Client: Which surface does this minibinder cover on the bacterial phosphatidylethanolamine N-methyltransferase?

The target sequence is: MDNNSIRGAYKRYAPVYDWVFGLVFRNGRRTALKTLEYEPGDQILEVGVGTGLSLPEFPSYTHITGIDLSQDMLDRAQKRVEKHGLTNTDLYCMDAMELDFPDNSFDKLIVLYVLSVVPDPYKLMKEIRRVAKPGADVIFVNHFAKENPLIRKFESSLSKYAAPLGFQPDFPMEPVLENVGMDVKTIKPVNLFGYWTMLHGKYLDEQ

The starting binder is: MDELSGREILSLTIRAPPPPPKARRRLYRLELTVIYEEPGSDEPEVQRYSRFVQQEEGKPLEIERSPAGQALIALARALL

Predicted structure:
């Protein structure tokens, strides 16, 4: 496949995609943040922090660690931190498949829109599990393959035009559920009439 | 309120679990654990607070001078 052709097509549609995905991702992000019950002093990891739209929405009595692979995104997130006077937030440019944090570091973990774009989602999930404390809450927001007939028909229509743009709607949920050793508490449809899924679970114990 | 003045701290512990040996950043998790007696309860109350402290390459870990260390020390003093 021609890399220049794919890159060229993305450039033509990127502003529309960014606007559409900005609106679409908002609901999933806000739903994830509202699902958690925060305690004073909670250490929270957000994987895929992007430009930091979530950061002002966390309670000031928690501590937020945000990571992303894109330093450009993190530079924008840092400006948002400064604009809002957030003293409870630290940002790192870090690969989520090789986290620099000690074992059992986080009370809550939020993984937004990352599973379908990393080279090895199992390695990522293993690292998330490693840095999660026993009993930690974890939230994933990602697109997973759907069985709803109306959504499937929409996907078929969209795939015809979306495939040149690198959009792939078929990432499965079952490997995530099987490989993380978490007790699934909530599965909730989010974004664009439920096209994305929020999955909330708890890691049970360290033993 | 007499119940608040009746709390007794049974244990106050600070730990700094290290990062993985291969981590690019030497981020230590500085953890303050406070265990205290809850009046009217058979079980002690446990509270945990943590922050990350980065050890600079080739230097000792400096907890007291780091912002994270100062924040946890200040919290511990407020509890005592």
């Amino acid at each position: 496949m021609d890399n220049n052709s794919i890159r060229g097509a993305y450039k033509r549609y990127a502003p529309v995609y960014d606007w559409v995905f900005g609106l679409v991702f908002r609901n999933g992000r806000r739903t994830a943040l509202k699902t958690l019950e925060y305690e004073p002093g909670d250490q929270i990891l957000e994987v895929g922090v992007g430009t930091g739209l979530s950061l002002p929405e966390f309670p000031s009595y928690t501590h937020i660690t945000g990571i992303d692979l894109s330093q450009d995104m993190l530079d924008r997130a840092q400006k948002r931190v400064e604009k809002h006077g957030l003293t409870n937030t630290d940002l790192y440019c870090m690969d989520a498949m090789e986290l620099d944090f000690p074992d059992n570091s986080f009370d809550k973990l939020i993984v937004l829109y990352v599973l379908s774009v990393v080279p090895d989602p199992y390695k990522l999930m293993k690292e998330i599990r490693r840095v999660a404390k026993p009993g930690a809450d974890v939230i994933f927001v990602n697109h997973f393959a759907k069985e709803n007939p109306l959504i499937r028909k929409f996907e078929s229509s969209l795939s015809k035009y979306a495939a040149p743009l690198g959009f792939q709607p078929d990432f499965p949920m079952e490997p995530v559920l099987e490989n993380v050793g978490m007790d699934v508490k909530t599965i909730k449809p989010v974004n664009l009439f439920g096209y994305w899924t929020m999955l909330h679970g708890k890691y049970l114990d360290e033993q | 309120m007499d119940e608040l003045s009746g709390r007794e701290i049974l244990s106050l512990t600070i730990r700094a679990p290290p990062p993985p040996p291969k981590a690019r950043r030497r981020l230590y998790r500085l953890e303050l654990t406070v265990i205290y007696e809850e009046p009217g309860s058979d079980e002690p109350e446990v509270q945990r607070y943590s922050r990350f402290v980065q050890q600079e390459e080739g230097k000792p870990l400096e907890i007291e001078r780091s912002p994270a260390g100062q924040a946890l020390i200040a919290l511990a003093r407020a509890l005592l």

Consultant: It covers several strand residues and neighbouring loops, where aromatic and charged side chains mingle. All structures and binding outcomes here are computed, not measured.

Client: What happens if the binder changes glutamine 54 to glutamate, glutamate 62 to aspartate and glycine 69 to alanine?

Consultant: A large predicted loss. The variant has no reliable pose, yet none of these residues steadily touches the target beforehand, so contacts offer no explanation. The start remains our reference, the best design so far.

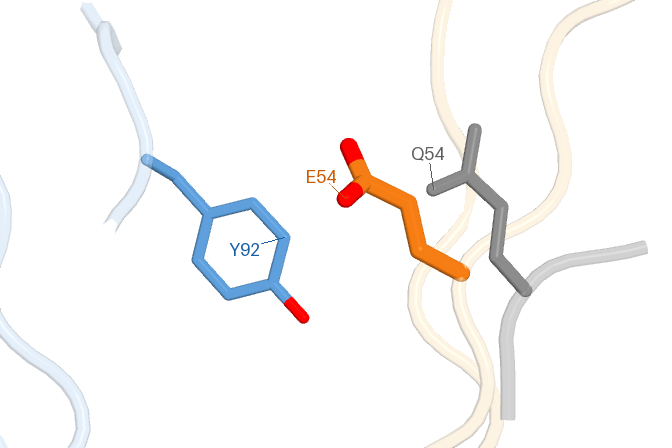
Glutamine 54 to glutamate, overlaid on the reference pose near target Tyr92, with the old side chain gray, the new orange and the target blue. Each close-up shows one of several predicted models, with close polar atoms joined by dashes; a bond that most other predictions lack is treated as absent in the text.

Client: And proline 17 to valine?

Consultant: The predicted gain is large, making this the reference. Proline only grazes target Pro102, whereas valine packs against it, plausibly a better nonpolar fit. Binder Glu3 and Gln47 also gain contacts with target Pro40.

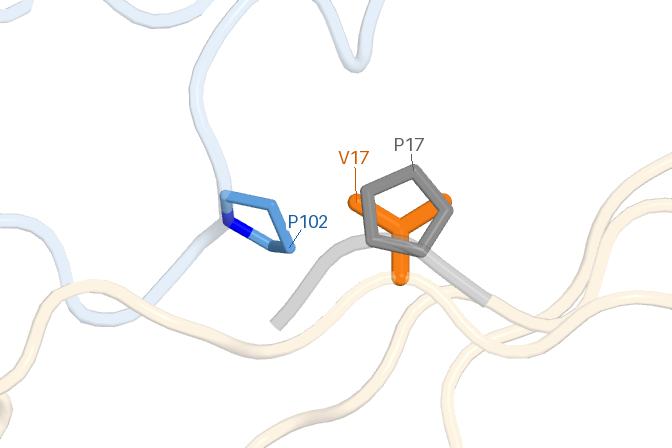
Proline 17 to valine, beside target Pro102.

Client: What about arginine 24 to lysine, arginine 29 to methionine, arginine 51 to lysine and phenylalanine 52 to valine?

Consultant: They bring a large predicted loss, with no dependable pose. Valine may underfill the site of binder Phe52 against target Phe101 and Phe106, and methionine cannot reproduce arginine's hydrogen bonds to target Asn104 and Ser105. No replacement is isolated, though.

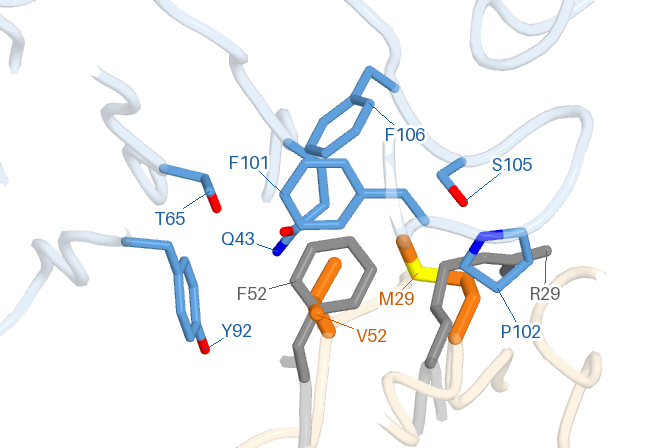
Phenylalanine 52 to valine and arginine 29 to methionine, near target Phe101, Ser105 and Phe106.

Client: Methionine 1 to valine, arginine 48 to tryptophan and phenylalanine 52 to histidine?

Consultant: Another large predicted loss, leaving the placement uncertain. In the reference, binder Met1 rests on target Tyr61 and binder Phe52 fills a largely nonpolar site; either contact may suffer.

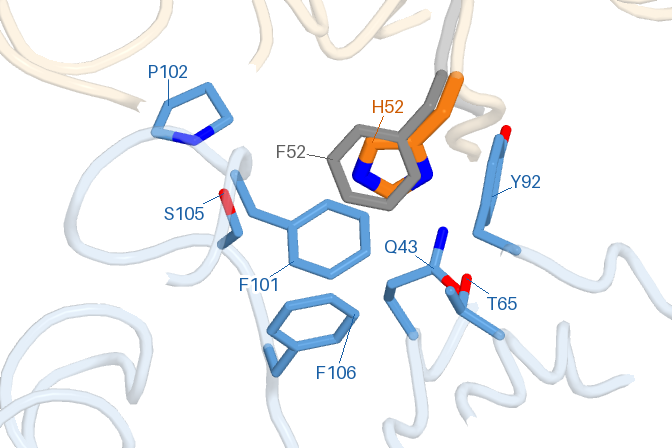
Phenylalanine 52 to histidine, overlaid near target Phe101 and Phe106.

Client: Arginine 15 to threonine, valine 17 to glutamine, arginine 24 to lysine and glutamine 54 to glutamate?

Consultant: This variant is a predicted gain and becomes the reference. Binder Gln17 keeps the packing against target Pro102 and adds a hydrogen bond to the backbone of target Asp103. Binder Lys24 retains the backbone bond to target Asp100 and gains a salt bridge with target Glu98. Either may help, although some contacts elsewhere disappear. The other replacements make no steady contact.

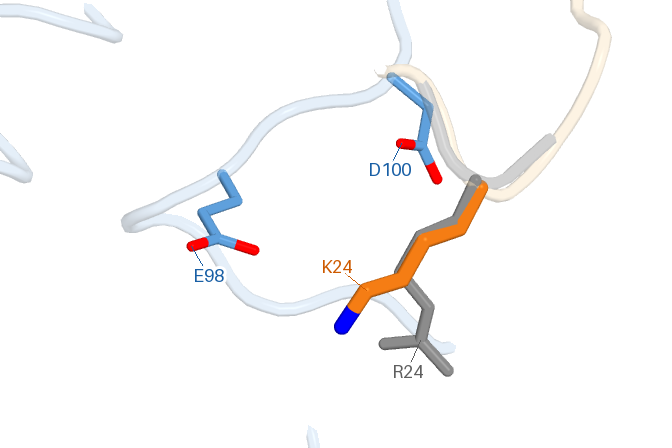
Arginine 24 to lysine, beside target Glu98 and Asp100.

Client: How do glutamate 31 to methionine, serine 50 to aspartate and arginine 51 to glycine fare?

Consultant: The prediction is a large loss, without a trustworthy pose. The original residues form a salt bridge with target Lys133 and hydrogen bonds with target Gln43 and His63, respectively, so disrupted polar pairing is a plausible cause.

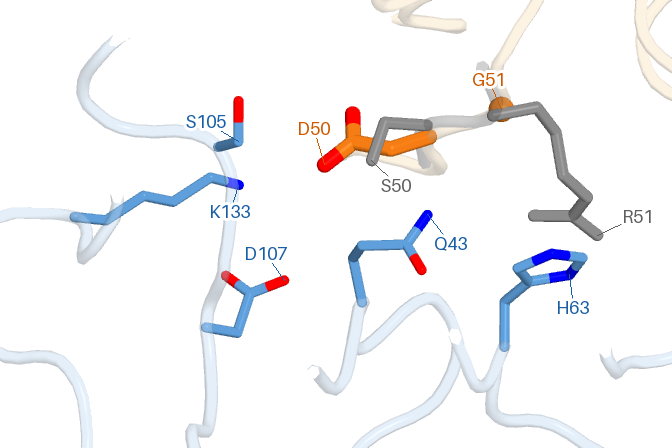
Serine 50 to aspartate and arginine 51 to glycine, overlaid near target Gln43 and His63.

Client: Glutamine 17 to methionine, proline 19 to methionine, glutamine 47 to isoleucine and arginine 51 to leucine?

Consultant: A large loss is predicted, and no clear pose emerges. These nonpolar side chains cannot supply the reference's hydrogen bonds to the target's His63 or its backbone at Asp103 and Pro40, which may contribute.

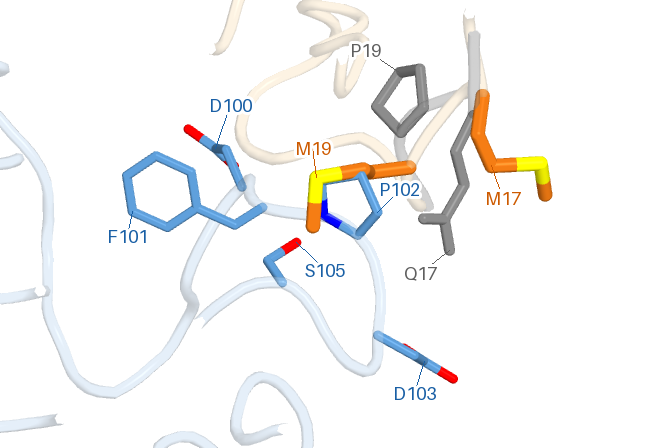
Glutamine 17 to methionine and proline 19 to methionine, overlaid near target Pro102 and Asp103.

Client: What does arginine 48 to serine do?

Consultant: Predicted binding is essentially unchanged, so the reference stays. Arginine merely brushes target Gly41, and serine brushes target Pro40 and Gly41, suggesting neither contributes much.

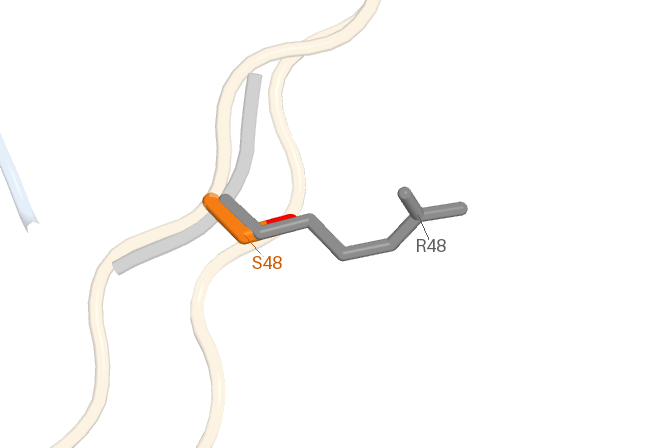
Arginine 48 to serine, with no target residue close enough to draw.

Client: Proline 18 to valine, proline 20 to glutamate, arginine 25 to methionine and leucine 27 to arginine?

Consultant: Together they give a large predicted loss and no reliable placement. Binder Pro20 and Leu27 normally lie against target Phe101, where charges probably fit poorly. Removing prolines may also loosen the binder's loop.

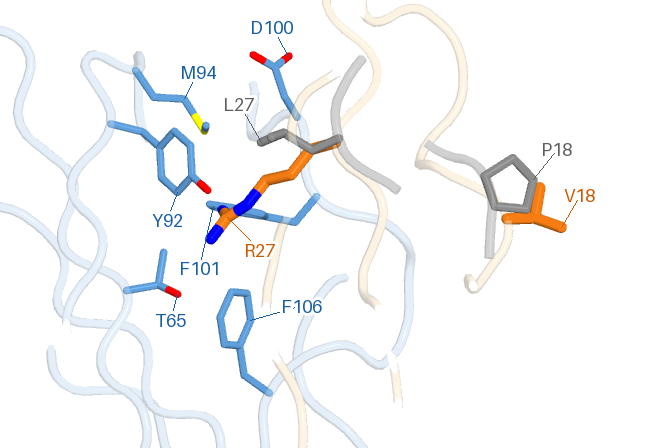
Proline 18 to valine and leucine 27 to arginine, overlaid near target Tyr92 and Phe101.

Client: Glutamine 17 to tyrosine, alanine 23 to isoleucine, leucine 27 to isoleucine and phenylalanine 52 to glutamate?

Consultant: Again the predicted loss is large, and the pose unresolved. All four positions touch the target in the reference. Burying glutamate against target Phe101 and Phe106 seems costly, but the others could share responsibility.

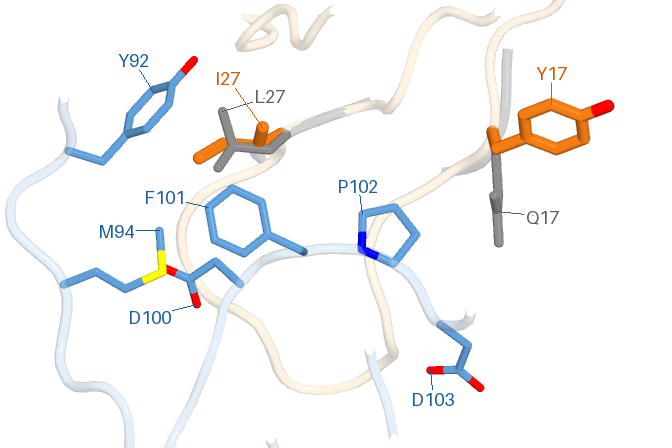
Glutamine 17 to tyrosine and leucine 27 to isoleucine, overlaid near target Tyr92 and Pro102.

Client: And glutamine 17 to histidine, alanine 23 to arginine and arginine 25 to histidine?

Consultant: That is a predicted loss. Binder Arg23 gains a salt bridge with target Asp100, and binder His25 reaches target Cys93 and Met94. However, that arginine approaches the like-charged target Arg130, binder His17 loses the bond to target Asp103, and binder Lys24 releases target Glu98 and Asp100. The costs apparently outweigh the additions.

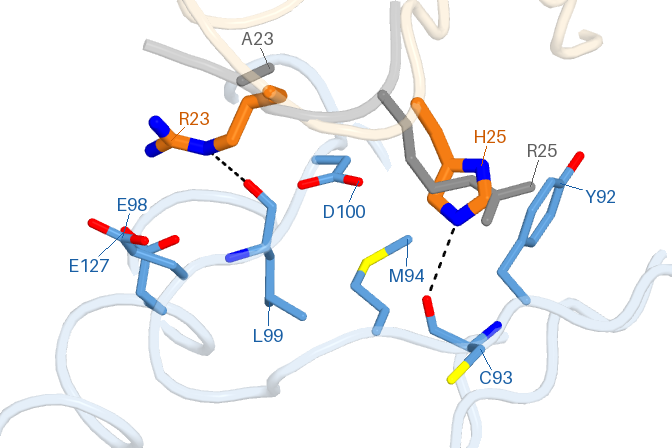
Arginine 25 to histidine and alanine 23 to arginine, near target Cys93, Met94 and Asp100.

Client: Glutamine 17 to arginine, alanine 23 to leucine and lysine 24 to isoleucine?

Consultant: This variant shows a large predicted loss and cannot be placed confidently. Isoleucine cannot form lysine's salt bridge with target Glu98, and the other, bulkier replacements might crowd target Asp100 and Pro102.

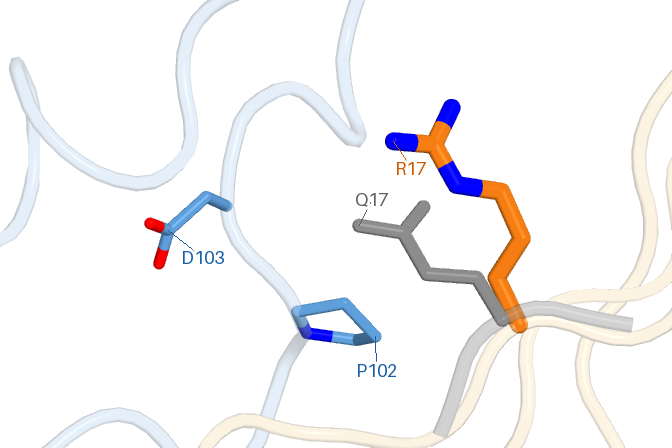
Glutamine 17 to arginine, overlaid near target Pro102 and Asp103.

Client: What about phenylalanine 52 to histidine alone?

Consultant: By itself it causes a large predicted loss, with no dependable pose. Phenylalanine nestles among target Gln43, Phe101, Pro102, Ser105 and Phe106. Histidine is smaller and more polar, suggesting that this site needs a large hydrophobic ring.

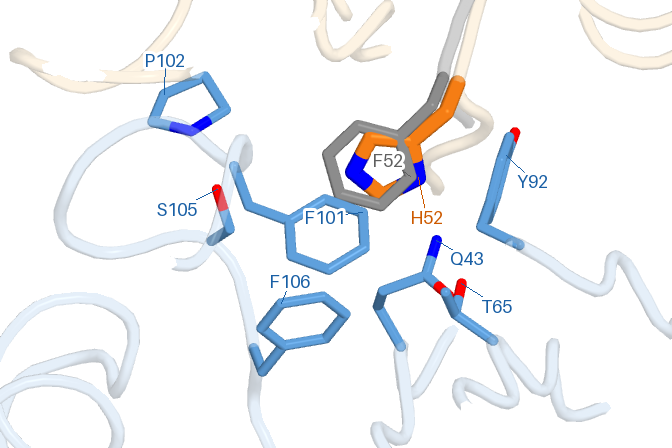
Phenylalanine 52 to histidine, overlaid near target Gln43, Phe101 and Phe106.

Client: Leucine 27 to tyrosine, arginine 51 to lysine and phenylalanine 52 to tyrosine?

Consultant: A large predicted loss follows, with the placement in doubt. The tyrosines add bulk and hydroxyl groups that may not fit around target Phe101, while lysine may miss arginine's hydrogen bond to target His63.

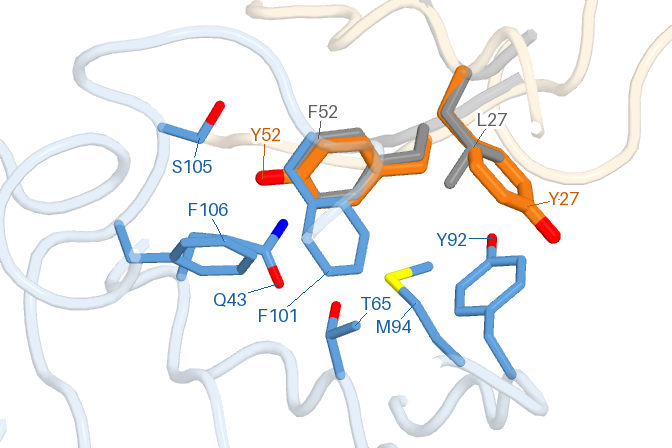
Phenylalanine 52 to tyrosine and leucine 27 to tyrosine, overlaid near target Tyr92 and Phe101.

Client: Valine 34 to isoleucine, glutamate 45 to glutamine and valine 53 to alanine?

Consultant: These yield a predicted gain and a new reference. None steadily touches the target before or after, and hydrogen bonds to target Pro40 and His63 disappear, so the contacts leave this unexplained.

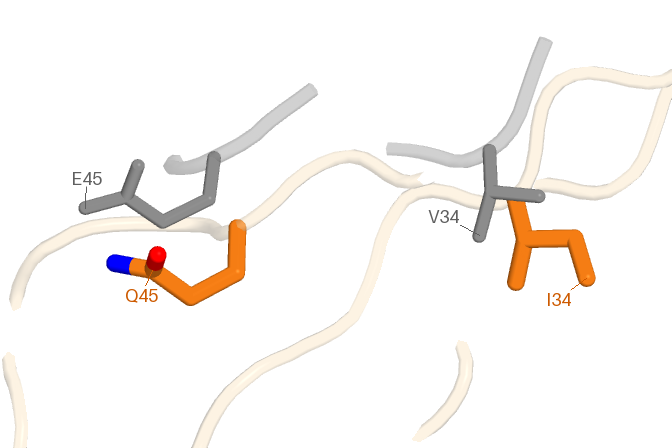
Valine 34 to isoleucine and glutamate 45 to glutamine, with no target residue close enough to draw.

Client: Methionine 1 to phenylalanine, arginine 25 to tyrosine and glutamate 31 to glutamine?

Consultant: The result is a large predicted loss. Binder Tyr25 adds contacts with target Cys93 and Met94, while position 1 stays unengaged. But binder Gln31 loses the salt bridge with target Lys133, and binder Ser50 loses a hydrogen bond to target Gln43, perhaps outweighing the new contacts.

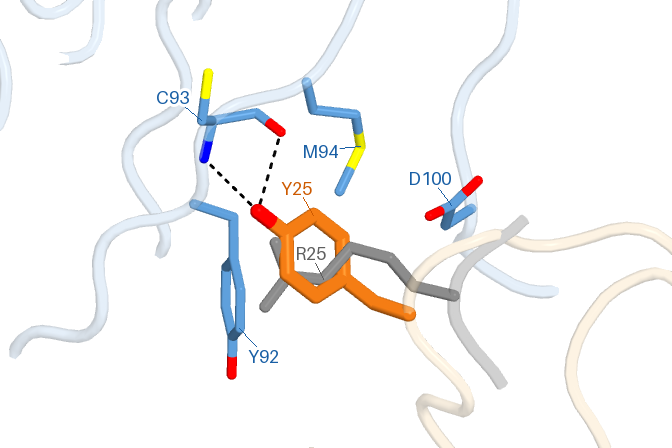
Arginine 25 to tyrosine, near target Tyr92, Cys93, Met94 and Asp100.

Client: Which design is best overall?

Consultant: The current reference, a large predicted gain over the start, carrying Thr15, Gln17, Lys24, Ile34, Gln45, Ala53 and Glu54.

Its sequence is: MDELSGREILSLTITAQPPPPKAKRRLYRLELTIIYEEPGSDEPQVQRYSRFAEQEEGKPLEIERSPAGQALIALARALL

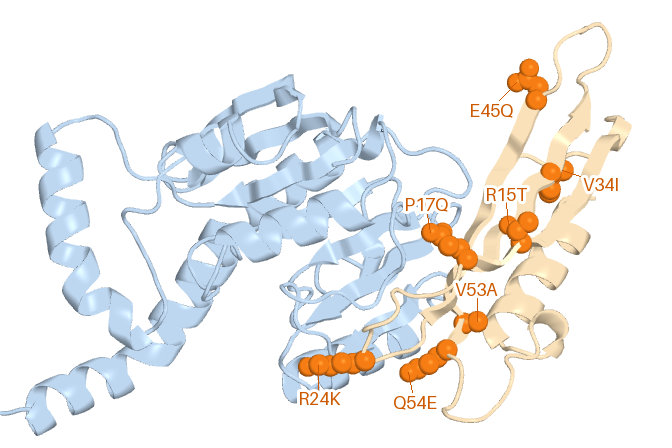
The final complex, with the target pale blue, the binder pale orange and side chains differing from the start as orange spheres.

Client: So what does this target want from a binder?

Consultant: The predictions favor binder Phe52 against target Phe101 and Phe106, and a residue at binder position 17 that packs against target Pro102, as valine and glutamine do. Single replacements support the importance of both positions.

More tentatively, they favor nonpolar Pro20 and Leu27 on the binder beside target Phe101, and backbone hydrogen bonds from binder Lys24 and Arg25 to target Asp100. Around these, binder Glu31, Ser50 and Arg51 provide polar partners for target Lys133, Gln43 and His63, respectively. They disfavor putting charge or polarity into the hydrophobic centre, and trading the surrounding salt bridges and hydrogen bonds for extra bulk.